The target is a winged helix DNA-binding domain-containing protein from an unclassified Sphingomonas, or possibly one domain of it: MQLARMAEGLQYGPSLTTRDIAPPGTAIPSHLLVAAKLLGDLRQKQEAFLGRPGLFSDPGWDILLSILIDEGSGRPSYVKSVTIAAGLPDTTGLEWIRRLELHGLIISKADAADRRRRLLSLSIKGRNGLLGVLRSFVTSARP

The starting design is an 81-residue minibinder: SDERFFRWLLRQFGQNPMMFSIFIDYLRDPDFQREQRDLIRDFLRFVRENPREFRRFLRDYRRRARPEDEEDLRFFLELVR

The predicted pose of the binder on its target:
């Protein structure tokens, strides 16, 4: 599994260029950003109301939403802030971040201003997929 | 289009007072007001220009709302006026 993962990464490494990172400053449509905020906060309230944190959690979804909201709000996404926003223990959050990276949905890199921190961003695949899901959700409302 | 989103949003608010409460909290947040000024303006215009959707929202919301939810509705009605 480790070797297959490394080989997959090497195969994608030369093919994955700066174009695979969502361009800085690309505006997220306001209605999709608002939908992301409302749906994310609703999930947090539902978990608190039911008294069983984590029972209804979707860590991959919550991490992706956190990064999207940060990007739409002009804020950097750091590993620590994303795991806090997703309500995850640090170890669990790091594991899900590695999974999302493995599937090509997010990209991490050292922060040029502070190399001790790692920045997270949506890849083009991750951004387009997440926005597509949000659009599908908001367009499926009954007439 | 933004009309499709606004219709969806208003219907969600009628069906889910908790989601409406979250939105009202955002409307009170100065950062959200600044970031989403145009979306808020356009949404309120949509509500004013679509009385059938607005009456549907009111009917649905009041069927589900608890007494504590009435303050949120009152705040929203003042914005729509």
């Amino acid at each position: 599994m480790q070797l297959a993962r490394m080989a997959e990464g090497l195969q994608y490494g030369p093919s994955l260029t700066t174009r695979d990172i969502a361009p800085p400053g690309t505006a997220i449509p306001s209605h999709l950003l608002v939908a992301a905020k409302l749906l994310g906060d609703l999930r947090q309230k539902q978990e608190a109301f039911l008294g069983r944190p984590g029972l209804f959690s979707d860590p991959g979804w919550d991490i992706l939403l956190s990064i999207l909201i940060d990007e739409g709000s002009g804020r950097p996404s750091y590993v620590k802030s994303v795991t806090i926003a997703a309500g995850l223990p640090d170890t669990t959050g790091l594991e899900w971040i590695r999974r999302l990276e493995l599937h090509g949905l997010i990209i991490s890199k050292a922060d040029a201003a502070d190399r001790r921190r790692r920045l997270l961003s949506l890849s083009i695949k991750g951004r387009n997929g997440l926005l597509g899901v949000l659009r599908s959700f908001v367009t499926s409302a009954r007439p | 289009s933004d009309e499709r989103f606004f219709r969806w949003l208003l219907r969600q608010f009628g069906q889910n007072p908790m989601m409406f409460s979250i939105f009202i909290d955002y409307l009170r947040d100065p950062d959200f007001q600044r970031e989403q000024r145009d979306l808020i303006r356009d949404f309120l215009r949509f509500v004013r220009e679509n009385p059938r959707e607005f009456r549907r929202f009111l009917r649905d919301y009041r069927r589900r709302a608890r007494p504590e939810d009435e303050e949120d509705l009152r705040f929203f009605l003042e914005l729509v006026r």

The site is mostly helical. The target's V34, L38 and L42 form a hydrophobic strip, bordered by polar S30 and H31 and charged K37, D41 and K45. Nearby, its F137 and V138 lead toward a loop containing A141 and R142. The binder meets this surface with its first three helices. Every structure and every change in binding described here is computed, not measured.

Rank Y26L+Q36I against the starting design: which is predicted to bind more strongly? The starting design, by a wide margin. The binder's Y26, on helix 2, lies against the target's K37 and L38 and hydrogen-bonds to its D41. Leucine keeps the first two contacts but loses D41. On helix 3, isoleucine at 36 still meets the target's V34 but gives up glutamine's hydrogen bond to S30. The lost polar contacts plausibly outweigh a new contact between the binder's F32 and the target's K37.

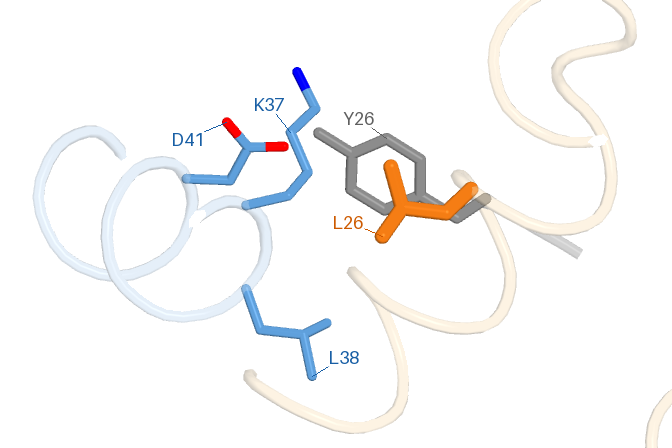
Y26L beside the target's K37, L38 and D41, with the old side chain gray, the new one orange and target residues blue. Only one of the repeated predictions is pictured each time, with dashes for its possible hydrogen bonds; the text counts only contacts that most of the models share.

Does F5Y+Y26Q enhance predicted binding? No, it reduces it greatly, and the variant cannot be placed reliably on the target. The binder's F5, on helix 1, normally nestles among the target's H31, V34 and V138, where an added hydroxyl may be hard to accommodate. Glutamine at 26 can form hydrogen bonds but lacks tyrosine's broad ring. Either mutation could be responsible.

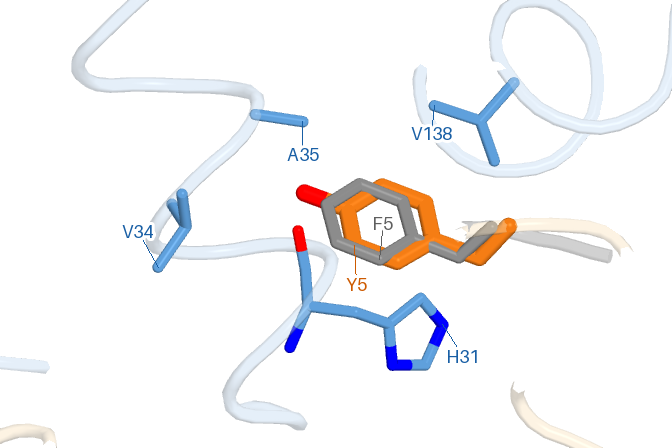
F5Y, overlaid on the earlier design's pose, with the target's H31, V34, A35 and V138.

Could you check whether F5G+Y26F gives the target a stronger predicted partner? No, a much weaker one, with no dependable binding geometry. Glycine removes the side chain that meets the target's H31, V34 and V138, and tends to loosen a helix. Phenylalanine at 26 loses only the hydroxyl that bonds to the target's D41, but the cost of that cannot be separated from the glycine's.

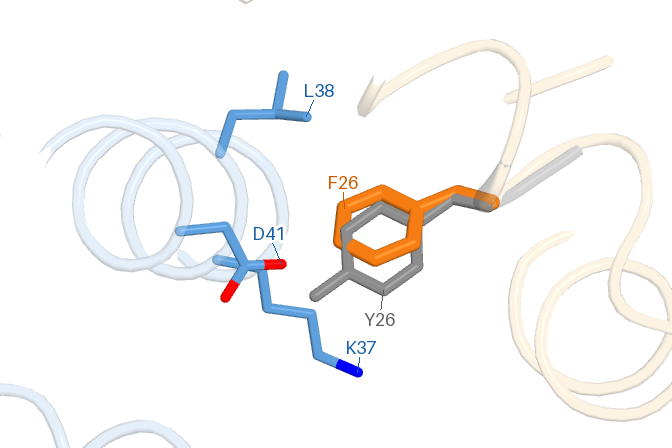
Y26F, overlaid on the earlier design's pose, with the target's K37, L38 and D41.

If W8F+I22Y+R56I went into the binder, would the modelled complex be more or less stable? Much less stable, and its arrangement becomes uncertain. The binder's W8, on helix 1, covers the target's F137, V138 and A141, which a smaller ring may do less well. Its I22, on helix 2, sits among the target's L38, D41, L42 and K45, where tyrosine may be too bulky. Its R56, on helix 4, has no lasting target contact to lose.

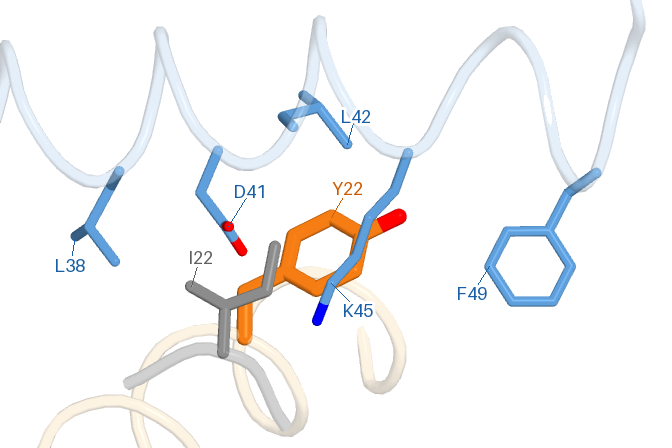
I22Y with the target's L38, D41, L42, K45 and F49.

Does the prediction for D2P+F5L+M18D favour or disfavour binding? It strongly disfavours it, and no trustworthy pose emerges. The binder's D2, just before helix 1, only brushes the target's H31. The other two mutations look more disruptive: leucine replaces the flat ring at 5, and aspartate puts a short, charged group where the binder's M18 rests on the target's L42 and K45.

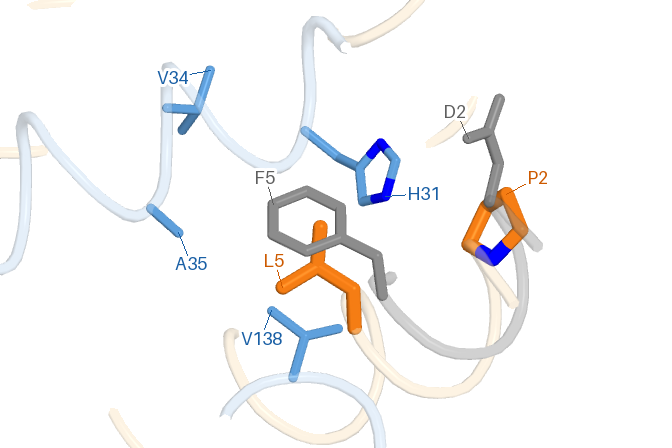
F5L and D2P with the target's H31, V34, A35 and V138.

Rank W8F+I22M+F23Y against the best design so far: which should bind more strongly in the model? The unchanged design, by far, while the variant finds no convincing placement. These conservative swaps shrink the ring over the target's F137 and V138, put a more flexible chain between its L38 and L42, and add a hydroxyl to a ring touching L38. W8F has now appeared in two poor rounds, which makes it a suspect without proving it the cause.

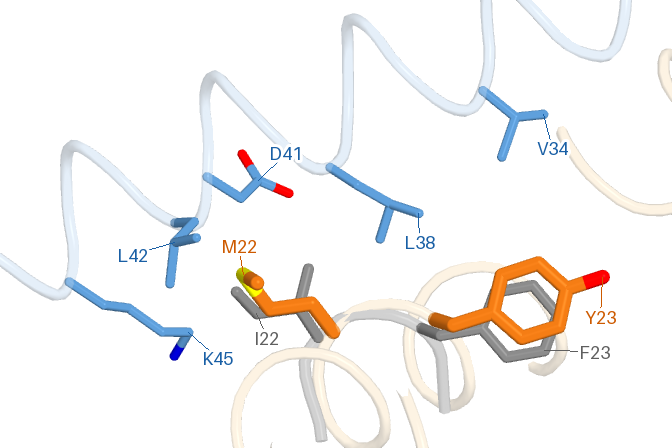
I22M and F23Y with the target's V34, L38, D41, L42 and K45.

Is F5M+L39I+R56S predicted to enhance binding? No, it reduces binding sharply and leaves the pose unresolved. The binder's F5 and its L39, on helix 3, both touch the target's H31 and V34. Methionine and isoleucine keep that patch hydrophobic but reshape it from both sides, suggesting that shape matters too. R56S removes no persistent target contact.

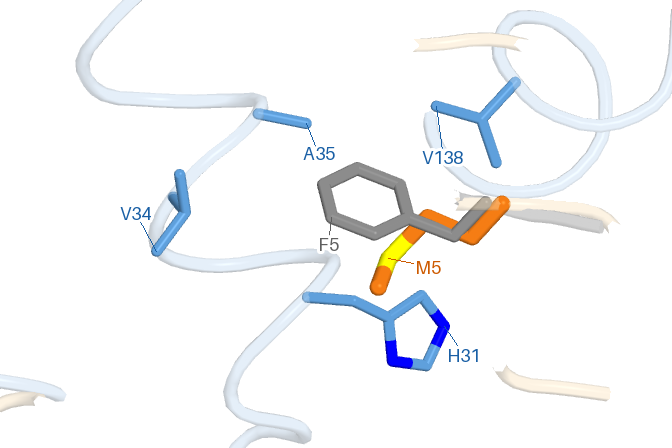
F5M, overlaid on the earlier design's pose, with the target's H31, V34, A35 and V138.

Would R4P+Q12N+Y26S give the target a stronger partner in the model? No, a far weaker one that cannot be docked with confidence. The binder's R4 only grazes the target's V138 and T139, and its Q12 has no stable contact, but proline could distort helix 1 right beside F5. Serine at 26 keeps a hydroxyl, yet is probably too short to reach the target's D41 or cover its K37 and L38.

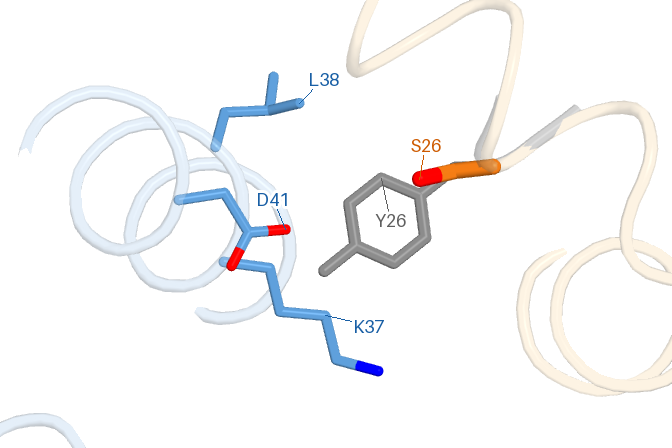
Y26S, overlaid on the earlier design's pose, with the target's K37, L38 and D41.

With N16A+E35Q+L39F in the binder, would the predicted complex be more or less stable? Much less stable. The binder's E35, on helix 3, forms a salt bridge with the target's K37, which neutral glutamine hardly touches. Phenylalanine at 39 keeps the target's H31 and V34 but loses S30, and alanine at loop position 16 drops a faint contact with its L42. The binder's F5 gains the target's A35, and its Y26 bonds to the K37 backbone, but these apparently fail to offset the lost charge pair or the added bulk.

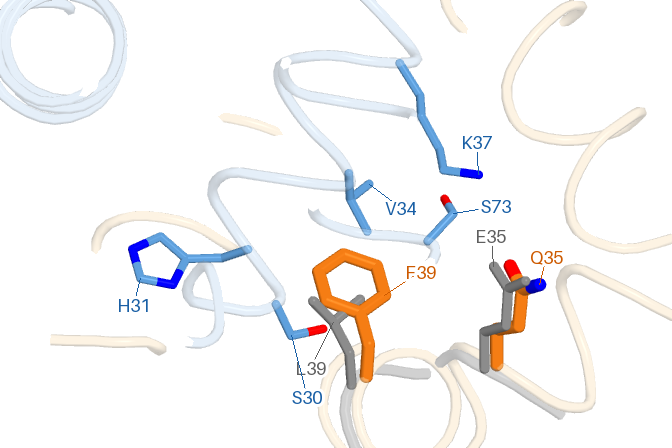
L39F and E35Q with the target's S30, H31, V34, K37 and S73.

Is R11D+I22N+R56W computed to favour or disfavour binding? It does neither, so the starting design stays. On helix 1, aspartate at 11 exchanges a hydrogen bond to the backbone of the target's R142 for a salt bridge with its side chain. Asparagine at 22 loses the target's L38 and L42 but stays against D41 and hydrogen-bonds to K45. Tryptophan at 56 makes no lasting contact, while the binder's W8 picks up the target's A35. New polar contacts may be balancing lost hydrophobic ones.

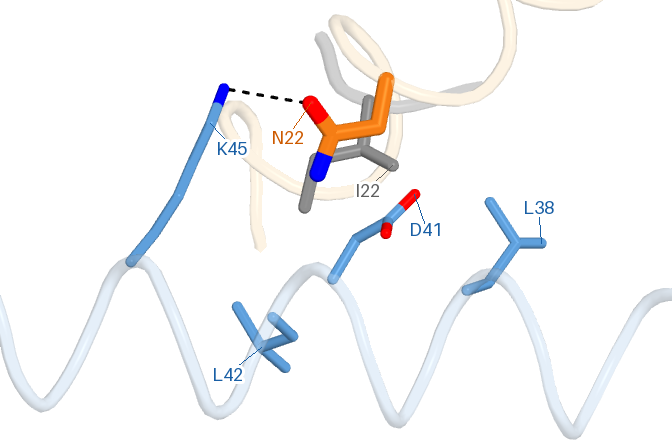
I22N with the target's L38, D41, L42 and K45.

Between F5I+L9E+E35R and the best design so far, which is the stronger predicted binder? The existing design, by a large margin, and the variant has no reliable pose. Isoleucine removes the ring at 5. Glutamate brings a charge to binder position 9, which lightly touches the target's hydrophobic L38. Arginine at 35 faces the target's K37 with a like charge. Any of these could hurt.

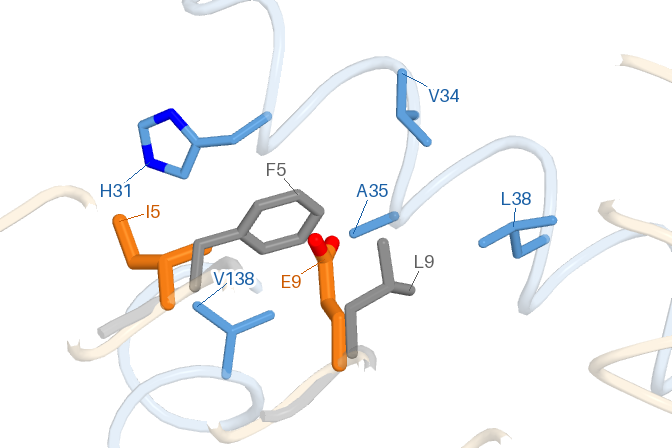
F5I and L9E, overlaid on the earlier design's pose, with the target's H31, V34, A35, L38 and V138.

Does D2P+F5L enhance modelled binding? No, it reduces it greatly, again without a credible placement. The pair therefore does badly even without the M18D that accompanied it earlier. The binder's D2 has so little target contact that losing the F5 ring against the target's H31, V34 and V138 is the likelier cause, though proline is not ruled out.

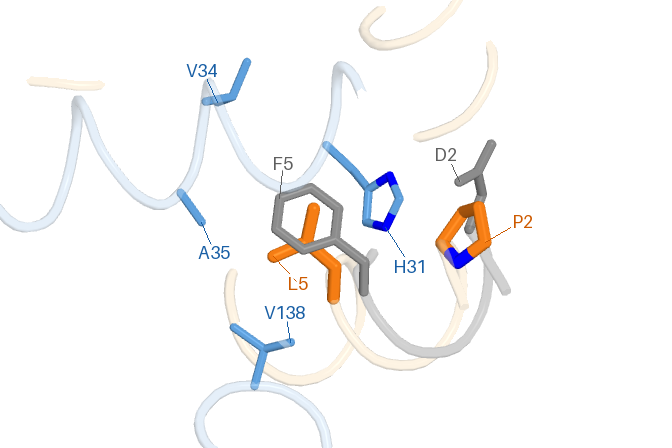
F5L and D2P beside the target's H31, V34, A35 and V138.

Could you check whether F5N+F13W makes a stronger predicted partner? No, a much weaker one, whose position on the target is uncertain. Small, polar asparagine seems a poor match for the target's V34 and V138. Further along helix 1, tryptophan may crowd the place where the binder's F13 meets the target's L38.

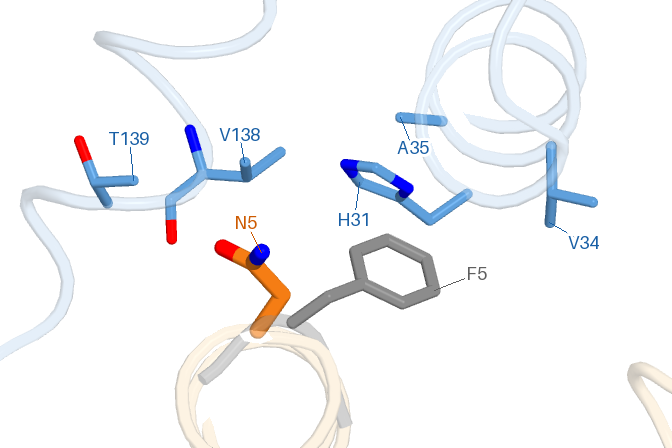
F5N, overlaid on the earlier design's pose, with the target's H31, V34, A35, V138 and T139.

If R4V+I22R were introduced, would the computed complex be more or less stable? Far less stable. Valine at 4 skims the target's V138 and T139 just as arginine does. Arginine at 22 gains a salt bridge with the target's D41 but loses L38, L42 and K45. The I22N variant also gives up both leucines and holds level, so that loss is an incomplete explanation. Arginine's size, or its positive charge near K45, may matter.

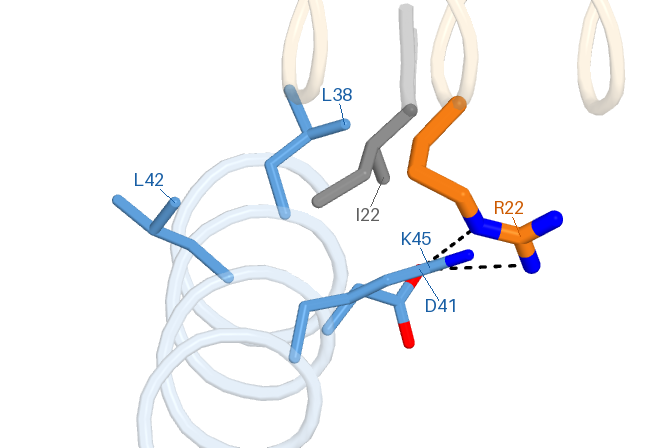
I22R beside the target's L38, D41, L42 and K45.

Does the model indicate that D2N+F23W+Q36H favours or disfavours binding? It favours binding, and all three mutations are carried forward. Histidine at 36 keeps the hydrogen bond to the target's S30 and the contact with V34, while adding a hydrogen bond to K37 and packing against L33. A ring that can both pack and bond suits this mixed surface, making it the likeliest contributor, though it is not tested alone. Asparagine at 2 only brushes the target's H31, and tryptophan at 23 only brushes V34 and L38. Elsewhere, the binder's M18 reaches the target's Q46 and F49, its Y26 bonds to the K37 backbone, and its L39 loses the target's S30.

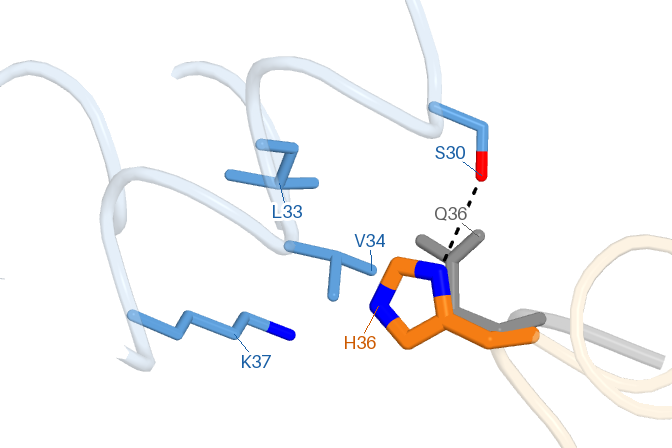
Q36H with the target's S30, L33, V34 and K37.

Rank R4L+R11Q against this new best design: which is predicted to bind more strongly? The variant appears stronger, and both mutations are kept. Leucine at 4 settles against the target's T139, which arginine only grazes. Glutamine at 11 retains the hydrogen bond to the backbone of the target's R142 and adds contact with A141, which the binder's R7 now meets too. Closer packing may explain the gain, as may less positive charge near R142.

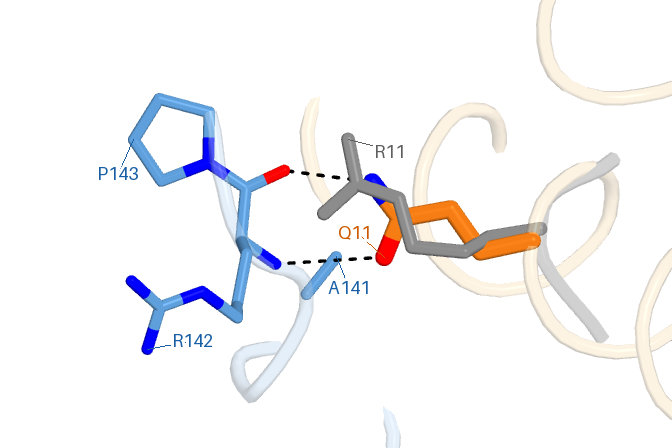
R11Q with the target's A141, R142 and P143.

Does Y26F+E35R enhance predicted binding? No, it reduces it greatly, and the pose becomes unreliable. In the best design so far, the binder's Y26 hydrogen-bonds to the target's D41 and to the backbone of K37 and L38, while its E35 pairs with the target's K37 and bonds to S73. Removing the hydroxyl and reversing the charge probably dismantles much of this network, though their shares are unknown.

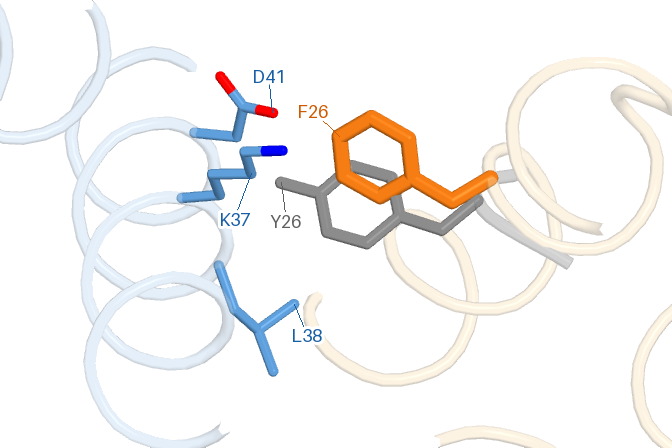
Y26F, laid onto the earlier design's pose, beside the target's K37, L38 and D41.

Would Q11R+W23S give the target a stronger partner in the model? No, an equivalent one, so it is not adopted. The restored arginine holds no steady contact, and serine at 23 barely reaches the target's L38. The binder's R7 loses the target's A141 and its F13 loses L38, while its Y26 trades the K37 backbone bond for packing on D41. These losses do not explain the level result, which suggests that neither Q11 nor W23 is essential.

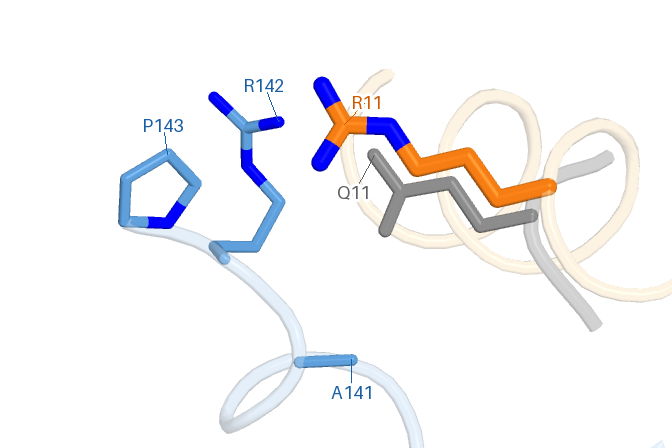
Q11R with the target's A141, R142 and P143.

If N2L+W23F+L39F went into the binder, would the predicted complex be more or less stable? Less stable. In the best design so far, N2 hydrogen-bonds to the target's H31, whereas leucine can only rest against it. Phenylalanine at 23 packs against the target's L38, and phenylalanine at 39 meets H31 and V34 as leucine does. The binder's F5 gains the target's A35, and its Y26 again trades the K37 backbone bond for packing on D41, but its L4 and R7 lose the target's T139 and A141. The missing bond at 2, or a shift of helix 1 caused by bulk at 39, could account for the decline.

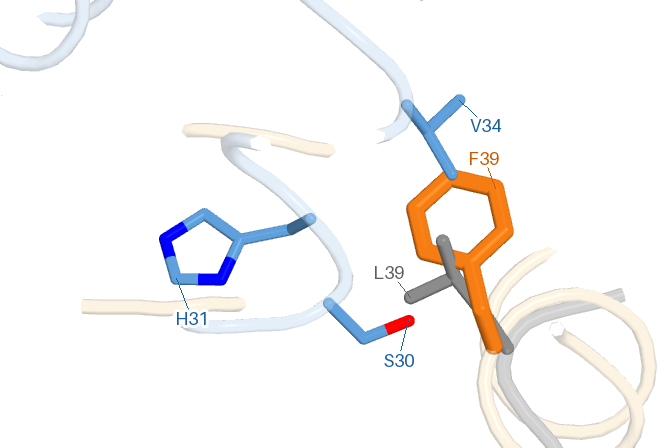
L39F with the target's S30, H31 and V34.

The best design overall carries D2N+R4L+R11Q+F23W+Q36H, has a confidently modelled interface, and is predicted to bind far better than the start: SNELFFRWLLQQFGQNPMMFSIWIDYLRDPDFQREHRDLIRDFLRFVRENPREFRRFLRDYRRRARPEDEEDLRFFLELVR

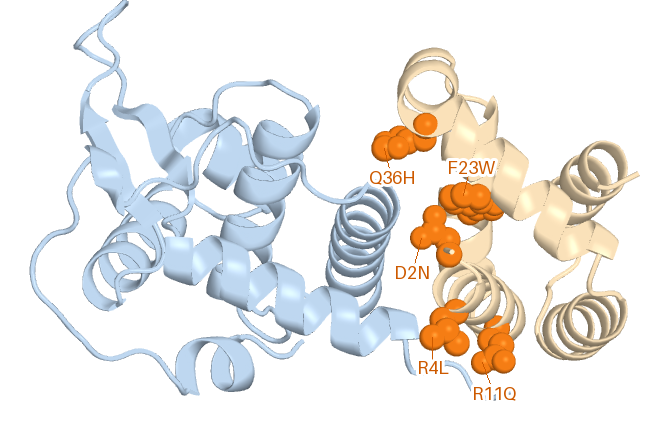
The final complex, with the target pale blue, the binder pale orange and side chains that differ from the start as orange spheres.

The predictions favour a binder that covers the target's hydrophobic strip with well-fitting side chains and satisfies its polar border. The clearest preferences are phenylalanine at binder position 5, against the target's H31, V34 and V138, and tyrosine at 26, lying over its K37 and L38 and bonding to D41. Every variant replacing either is predicted to bind far worse, although each carries other mutations too. The same holds, on fewer examples, for tryptophan at 8 over the target's F137 and V138, and glutamate at 35 opposite its K37.

The binder's F13, M18, M19 and I22 supply hydrophobic cover for the target's L38 and L42, and its F32 and L39 do so for V34. At the edges, the favoured design has histidine at 36 bridging the target's S30 and K37, asparagine at 2 bonding to H31, leucine at 4 against T139, and glutamine at 11 beside A141 and R142. Binder positions 11, 23 and 56 look more forgiving, and 22 accepts asparagine in one combination. The predictions argue against losing the rings at 5 and 26, removing the negative charge at 35, placing arginine or tyrosine at 22, enlarging 39, and putting proline near the start of helix 1.